The target was a DUF306 domain-containing protein.

Target sequence: MAAAPDPAVLGAWRIEQARSEPLLDRSAARVDFGPDGQLAGNGSCNTLRGRYTLSGNTLKIGPIVTTRMACATPTMEQEDRVLTALERAATARVPPHGFLTLADADGAVLLRASRIGAKP

Starting binder: DKFEKFFDKLVDILSEIAKKKKSKGKPFWVAIAVEGEIFLIRQPKDVAEEFLKSEKLSELLSKYKYNNKNFVKAETEDEAVRLAEEILKKQ

Modelled complex:
Amino acid sequence: MAAAPDPAVLGAWRIEQARSEPLLDRSAARVDFGPDGQLAGNGSCNTLRGRYTLSGNTLKIGPIVTTRMACATPTMEQEDRVLTALERAATARVPPHGFLTLADADGAVLLRASRIGAKP
Amino acid sequence: DKFEKFFDKLVDILSEIAKKKKSKGKPFWVAIAVEGEIFLIRQPKDVAEEFLKSEKLSELLSKYKYNNKNFVKAETEDEAVRLAEEILKKQ
Repeated sequence: MAAAPDPAVLGAWRIEQARSEPLLDRSAARVDFGPDGQLAGNGSCNTLRGRYTLSGNTLKIGPIVTTRMACATPTMEQEDRVLTALERAATARVPPHGFLTLADADGAVLLRASRIGAKP
Repeated sequence: DKFEKFFDKLVDILSEIAKKKKSKGKPFWVAIAVEGEIFLIRQPKDVAEEFLKSEKLSELLSKYKYNNKNFVKAETEDEAVRLAEEILKKQ
């Protein structure tokens, strides 16, 4: 008897890599997958909000609204990589090591994140 | 928080339109200039245009005492931000 996949993606995640680039030390970049389909977080400089759906491993992130603060150029470039990774995400997996992995439709890894706090 | 609720409702309106259209077109930029802040949305042109004209958006803006003059659209992020900055200068 096979069990349905759990939505292990729920909760808050510190973003560690986006589009093959490690994030700067002490980055503010994070995402929170809420149980009601709300996505919230910070792209490195600006806050972000949106909606998502998750069915098995299939992830769809809808429109994202961000603030438009100015930060240093490296931080802004990192934020663009984070936002682009979220926009392209098609799958989400949380393997036994506990890192969240978002990948595009072709399986290419877009984003890796570590859980913040306790699993919800 | 008033801004969190406002943006949650904005996202809801936009998400409904995006689901119906299923567009994959070139990104278009909407900037929102309210209370000294600029906010950005990156969406296909047809989704952005329908969003800006929607009655649900107009109703939401009225509730928060904003109006559609606080919203600009452009083909590039830089232009959208520039137009939004002009709105903030005017109050």

All structures and binding effects described here were computed, and none was measured.

Step 1 changed binder phenylalanine 39 to arginine and leucine 40 to arginine, both on strand 2, and was computed to be unfavorable. Arg39 spread along target Val65, Thr66 and Thr67, where Phe39 had met only Thr67. Arg40 kept the backbone hydrogen bond to target Thr66, adding further hydrogen bonds and a salt bridge to target Glu79. However, binder Phe7 came off target Val65. The polar gains may not have repaid the loss of hydrophobic packing, and the starting sequence remained the working design.

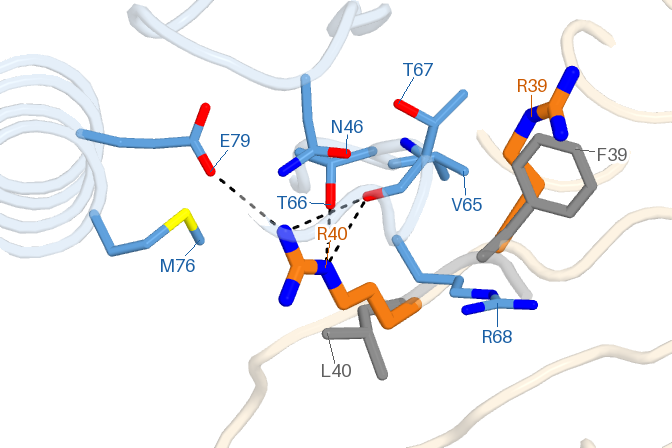
Binder phenylalanine 39 and leucine 40 to arginine near target Val65, Thr66, Thr67, Arg68 and Glu79, with old side chains gray, new ones orange and target residues blue. Each close-up shows one of several predicted models, with close polar atoms joined by dashes; the discussion ignores those that don't recur across predictions.

Step 2 swapped binder leucine 14 to glutamine on helix 1 and isoleucine 38 to histidine on strand 2. The pair was computed to be strongly unfavorable and was dropped. Leu14 had rested on target Pro63, while Ile38 had lain against target Arg68 and paired with its backbone. The variant could not be placed reliably on the target, possibly because two hydrophobic contacts had turned polar at once.

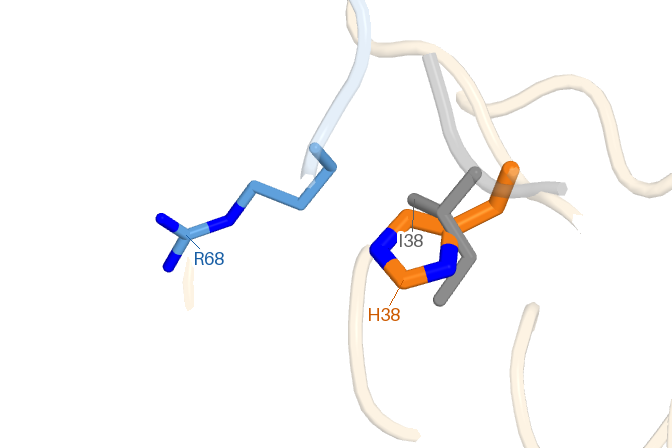
Binder isoleucine 38 to histidine beside target Arg68.

In step 3, binder phenylalanine 39 to histidine and glutamine 43 to phenylalanine were together computed to be unfavorable, and neither was kept. The original strand 2 residues had touched target Thr67 and Pro63, respectively. No dependable bound arrangement emerged, so there were no new contacts to show whether the more polar ring at 39 or the added bulk at 43 was responsible.

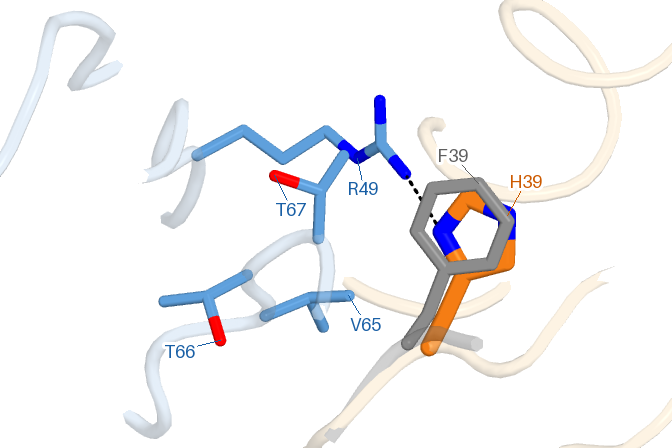
Binder phenylalanine 39 to histidine near target Arg49, Val65, Thr66 and Thr67.

Step 4 combined binder serine 15 to threonine, on helix 1, with phenylalanine 39 to leucine. The computed effect was favorable, and both swaps entered the working design. Ser15 had only grazed target Arg51 and Pro63, whereas Thr15, one methyl group larger, settled against both. Leu39 preserved the contact with target Thr67. Binder Val11 also reached target Arg49 and binder Ala18 reached target Pro63, although binder Arg42 lost its salt bridge to target Asp80. Closer seating of helix 1 was a plausible cause, but neither swap could be credited alone.

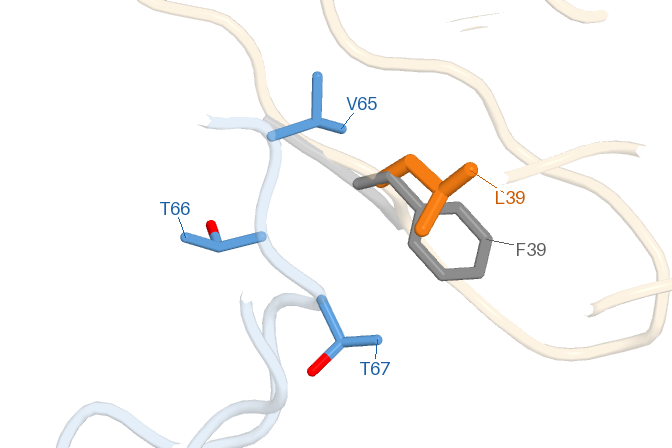
Binder phenylalanine 39 to leucine alongside target Val65, Thr66 and Thr67.

Step 5, binder phenylalanine 28 to tryptophan with glutamine 43 to glutamate, was computed to be roughly neutral, so the working design stood. Position 28, on strand 1, had no lasting contact with the target with either ring. Glu43 leaned on target Pro63 as Gln43 had, which suggested that this contact depended more on their shared shape than on charge.

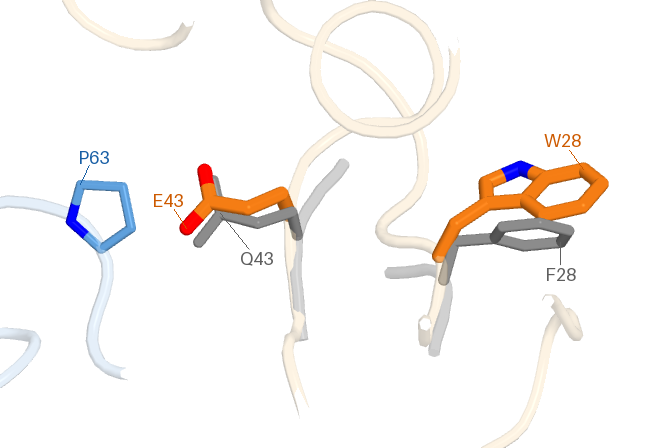
Binder glutamine 43 to glutamate and phenylalanine 28 to tryptophan, shown with target Pro63.

Step 6 made two swaps on binder helix 1, valine 11 to leucine and alanine 18 to aspartate. These were computed to be highly unfavorable and were discarded. Leu11 kept valine's contacts with target Arg49, Gly50 and Val65 and added Arg51, and Asp18 stayed on target Pro63. Polar bonds even formed elsewhere, including from binder Arg42 to target Asp80 and Thr84, so the contacts alone did not explain the result. Leucine may have crowded the close approach to Gly50, or a carboxylate may have been costly against the nonpolar proline ring.

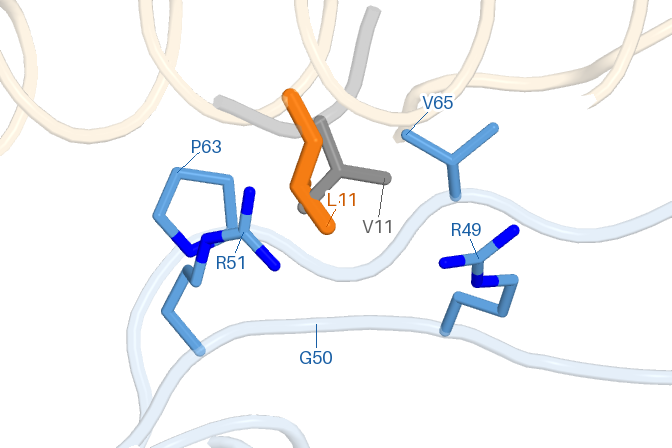
Binder valine 11 to leucine among target Arg49, Gly50, Arg51, Pro63 and Val65.

For step 7, binder valine 11 to histidine and isoleucine 41 to tryptophan, the computed outcome was strongly unfavorable. Val11 and Ile41 had both pressed on target Val65, one from helix 1 and the other from strand 2. The variant had no trustworthy placement, perhaps because the space around that valine could not hold the larger rings. Both swaps were left behind.

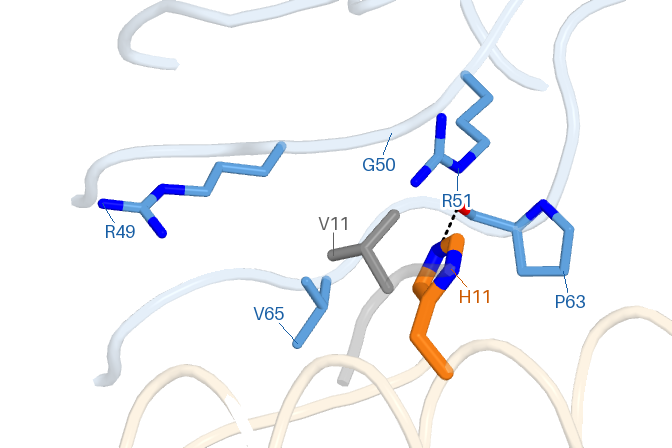
Binder valine 11 to histidine with target Arg49, Gly50, Arg51, Pro63 and Val65.

Step 8 took binder threonine 15 to valine and leucine 39 to glutamine. It was computed to be unfavorable by a wide margin and was not retained. Thr15 had met target Arg51 and Pro63, and Leu39 had met target Thr67, but the variant's position on the target was uncertain. Valine kept threonine's shape without its hydroxyl, while glutamine put an amide at a formerly hydrophobic position. Either could have mattered.

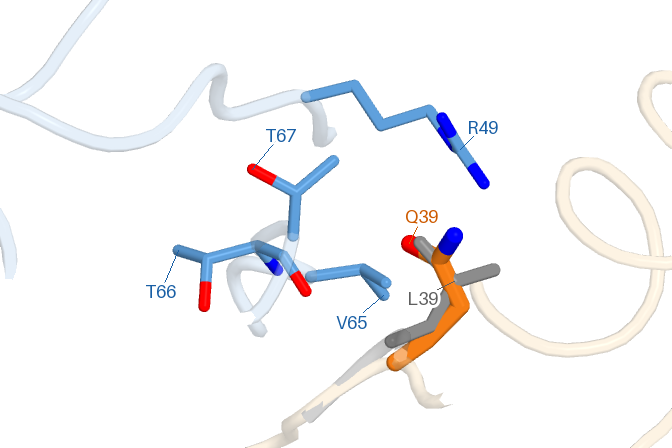
Binder leucine 39 to glutamine near target Arg49, Val65, Thr66 and Thr67.

Binder isoleucine 38 to valine and leucine 39 to valine, in step 9, were computed to be very unfavorable, leaving the working design unchanged. Val38 retained both the backbone hydrogen bond and the packing with target Arg68. Val39, however, only brushed target Val65, Thr66 and Thr67, where leucine had sat against Thr67. Hydrophobic character alone seemed insufficient on this strand, and side-chain reach probably counted too.

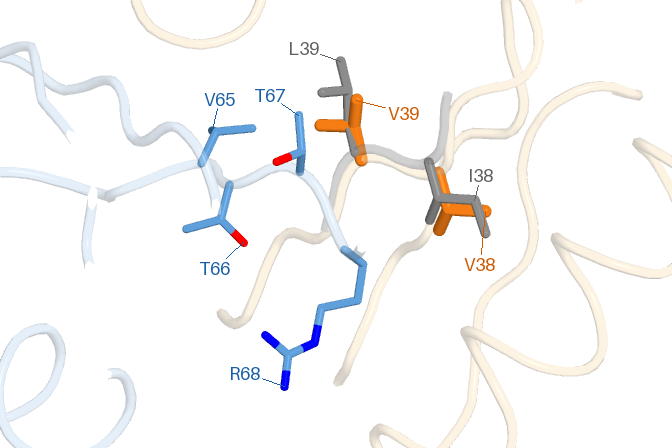
Binder isoleucine 38 and leucine 39 to valine along target Val65, Thr66, Thr67 and Arg68.

Step 10 changed binder phenylalanine 7 to tyrosine on helix 1 and glutamate 77 to tyrosine on helix 4. The pair was computed to be favorable and was carried forward. Tyr7 stayed against target Arg49 and Val65, gave up contact with Thr66 and hydrogen-bonded to the Val65 backbone, which phenylalanine's side chain could not do. Tyr77 lost glutamate's salt bridge to target Arg68 and made little contact, but binder Glu85 took over that bridge. Binder Arg42 regained target Asp80, and binder Glu4 added a backbone hydrogen bond with target Arg49. The hydroxyl at 7 was a likely contributor, though it was not tested alone.

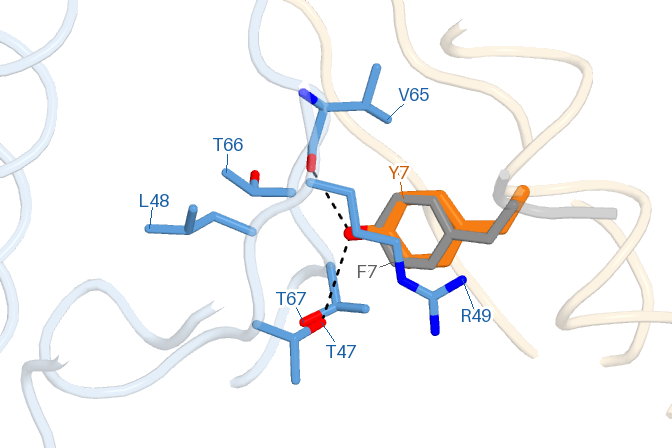
Binder phenylalanine 7 to tyrosine among target Thr47, Arg49, Val65, Thr66 and Thr67.

Step 11 swapped binder tyrosine 7 to glutamine and valine 11 to aspartate, with a computed effect that was severely unfavorable. Both original residues had covered target Arg49 and Val65, with Val11 also over Gly50 and Arg51. No credible complex was predicted for the variant, and it was set aside. Despite the nearby target arginines, this patch appeared to need nonpolar cover more than another negative charge.

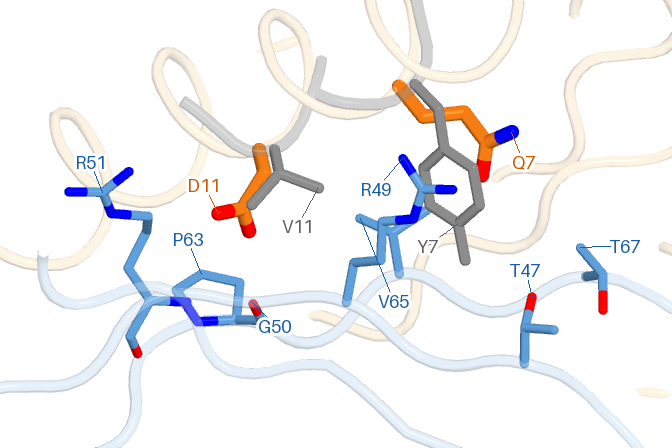
Binder valine 11 to aspartate and tyrosine 7 to glutamine, overlaid on the earlier design's pose, near target Arg49, Gly50, Arg51 and Val65.

In step 12, binder aspartate 12 to isoleucine and isoleucine 38 to tryptophan were computed to be strongly unfavorable and were not adopted. On helix 1, Asp12 had formed a salt bridge with target Arg51, which Ile12 scarcely reached. Trp38 kept the backbone pairing and packing with target Arg68, and some contacts appeared elsewhere, including binder Leu10 and Leu39 on target Val65. The missing salt bridge was the most visible explanation, although tryptophan's bulk could also have hurt.

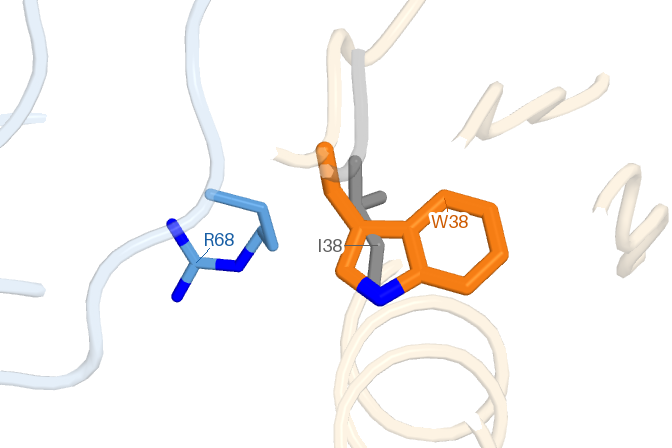
Binder isoleucine 38 to tryptophan beside target Arg68.

Step 13 paired binder tyrosine 7 to phenylalanine with lysine 56 to proline. This was computed to be unfavorable, and the working design stayed as it was. Phe7 still lay on target Arg49 and Val65 but lacked the hydrogen bond to the Val65 backbone, and binder Glu4 lost its backbone bond with Arg49. That fitted a useful role for the tyrosine hydroxyl. Neither residue at 56 engaged the target steadily, but proline could have disturbed binder helix 3.

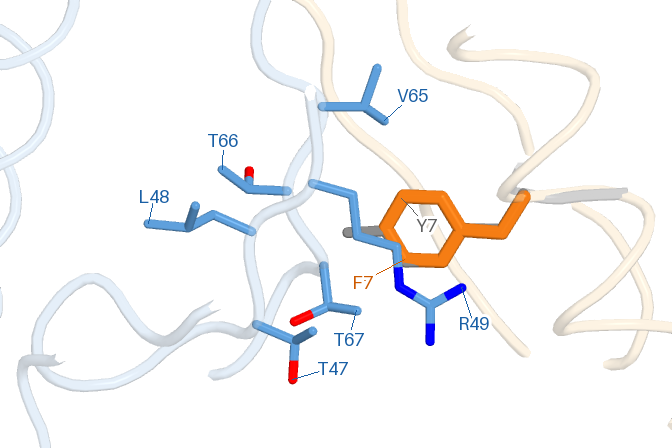
Binder tyrosine 7 to phenylalanine among target Thr47, Arg49, Val65, Thr66 and Thr67.

Step 14, binder aspartate 8 to asparagine with glutamine 43 to glutamate, was computed to be favorable and became the working design. On helix 1, Asn8 replaced a salt bridge to target Arg49 with a hydrogen bond, while Glu43 remained on target Pro63. Binder Leu39 gained target Val65, and binder Phe51 on helix 2 met Pro63 as binder Thr15 left it. Binder Glu4 lost its backbone bond with Arg49. Because Glu43 had been part of a neutral pair in step 5, Asn8 seemed the likelier contributor, but these mixed changes offered no clear mechanism.

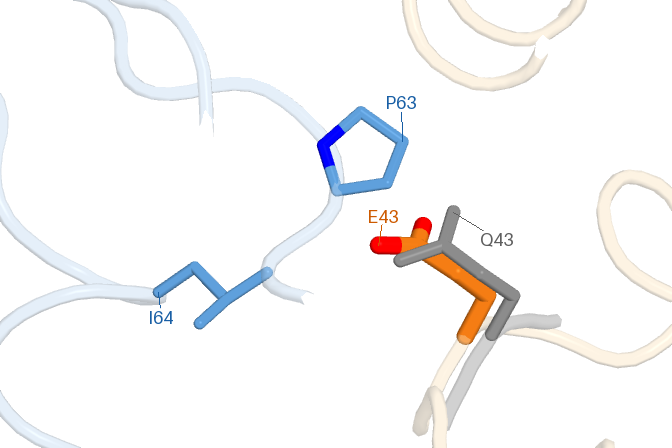
Binder glutamine 43 to glutamate next to target Pro63 and Ile64.

Step 15 changed binder leucine 10 to arginine on helix 1 and glutamate 85 to aspartate on helix 4. The result was computed to be highly unfavorable, and both swaps were dropped. Leu10 had only skimmed target Val65, while Glu85 had held the salt bridge to target Arg68. The variant's binding geometry was unresolved. The shorter aspartate may have fallen short of Arg68, or arginine may have upset hydrophobic packing around helix 1.

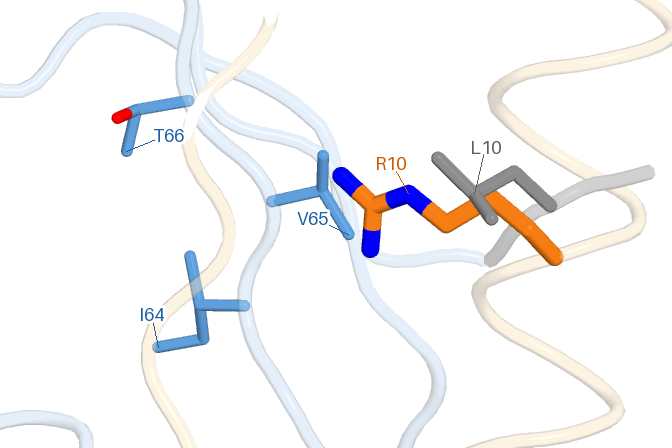
Binder leucine 10 to arginine, overlaid on the earlier design's pose, near target Ile64, Val65 and Thr66.

Step 16 swapped binder isoleucine 13 to valine on helix 1 and glutamate 35 to phenylalanine in a loop. Together they were computed to be favorable and were kept. Neither position made sustained contact with the target before or after, so the contacts did not account for the gain. An indirect effect through the binder's own fold was possible.

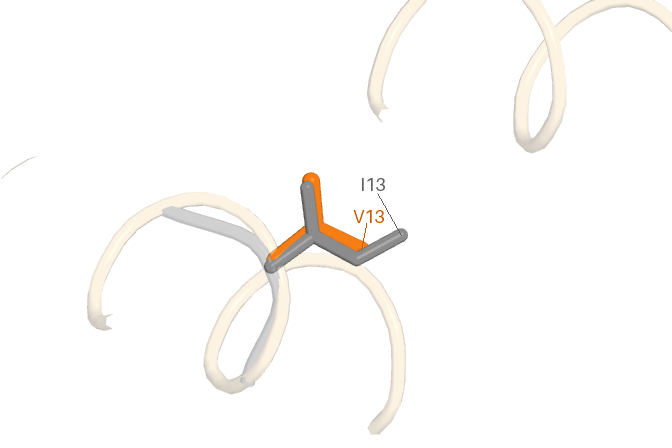
Binder isoleucine 13 to valine, with no target residue close enough to be drawn.

The design from step 16 was the best overall, computed to be far more favorable than the start, with a confidently predicted interface. It carried Tyr7, Asn8, Val13, Thr15, Phe35, Leu39, Glu43 and Tyr77 in place of the starting residues.

Final binder: DKFEKFYNKLVDVLTEIAKKKKSKGKPFWVAIAVFGEILLIREPKDVAEEFLKSEKLSELLSKYKYNNKNFVKAETYDEAVRLAEEILKKQ

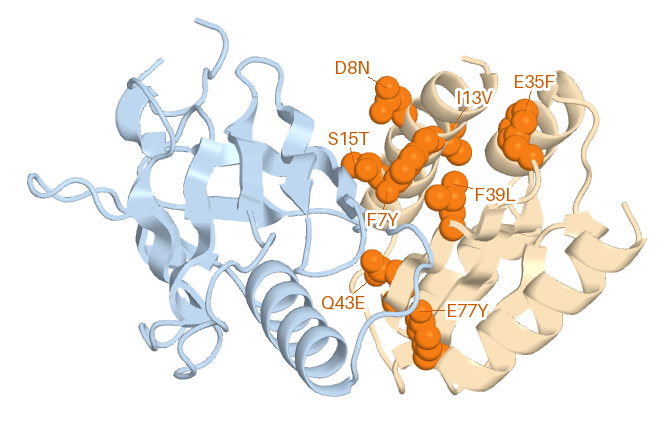
The whole final complex, with the target pale blue, the binder pale orange and side chains that differ from the start as orange spheres.

The predictions favored a binder that covered target Val65 and Pro63 with closely fitting, mostly nonpolar side chains. On binder helix 1, that meant tyrosine at 7, hydrogen-bonded to the backbone of target Thr47 and Val65, a compact valine at 11 over target Gly50, and leucine at 14 and alanine at 18 against Pro63. On binder strand 2, Ile38 and Leu40 paired with the backbone of target Arg68 and Thr66, while Leu39 and Ile41 reached Val65. Binder Glu43 and Phe51 completed the cover of Pro63.

Around that core, the predictions favored complementary polar residues: binder Glu4 and Asn8 for target Arg49, binder Asp12 and Thr15 for target Arg51, binder Glu85 for target Arg68, and binder Arg42 for target Asp80 and Glu87. Since every swap came in a pair, the cautions for single positions remained inferences. The computed results argued against larger or charged residues at binder position 11, polar or shorter ones at 39, replacing isoleucine at 38, and removing either the hydroxyl at 7 or the acid at 12.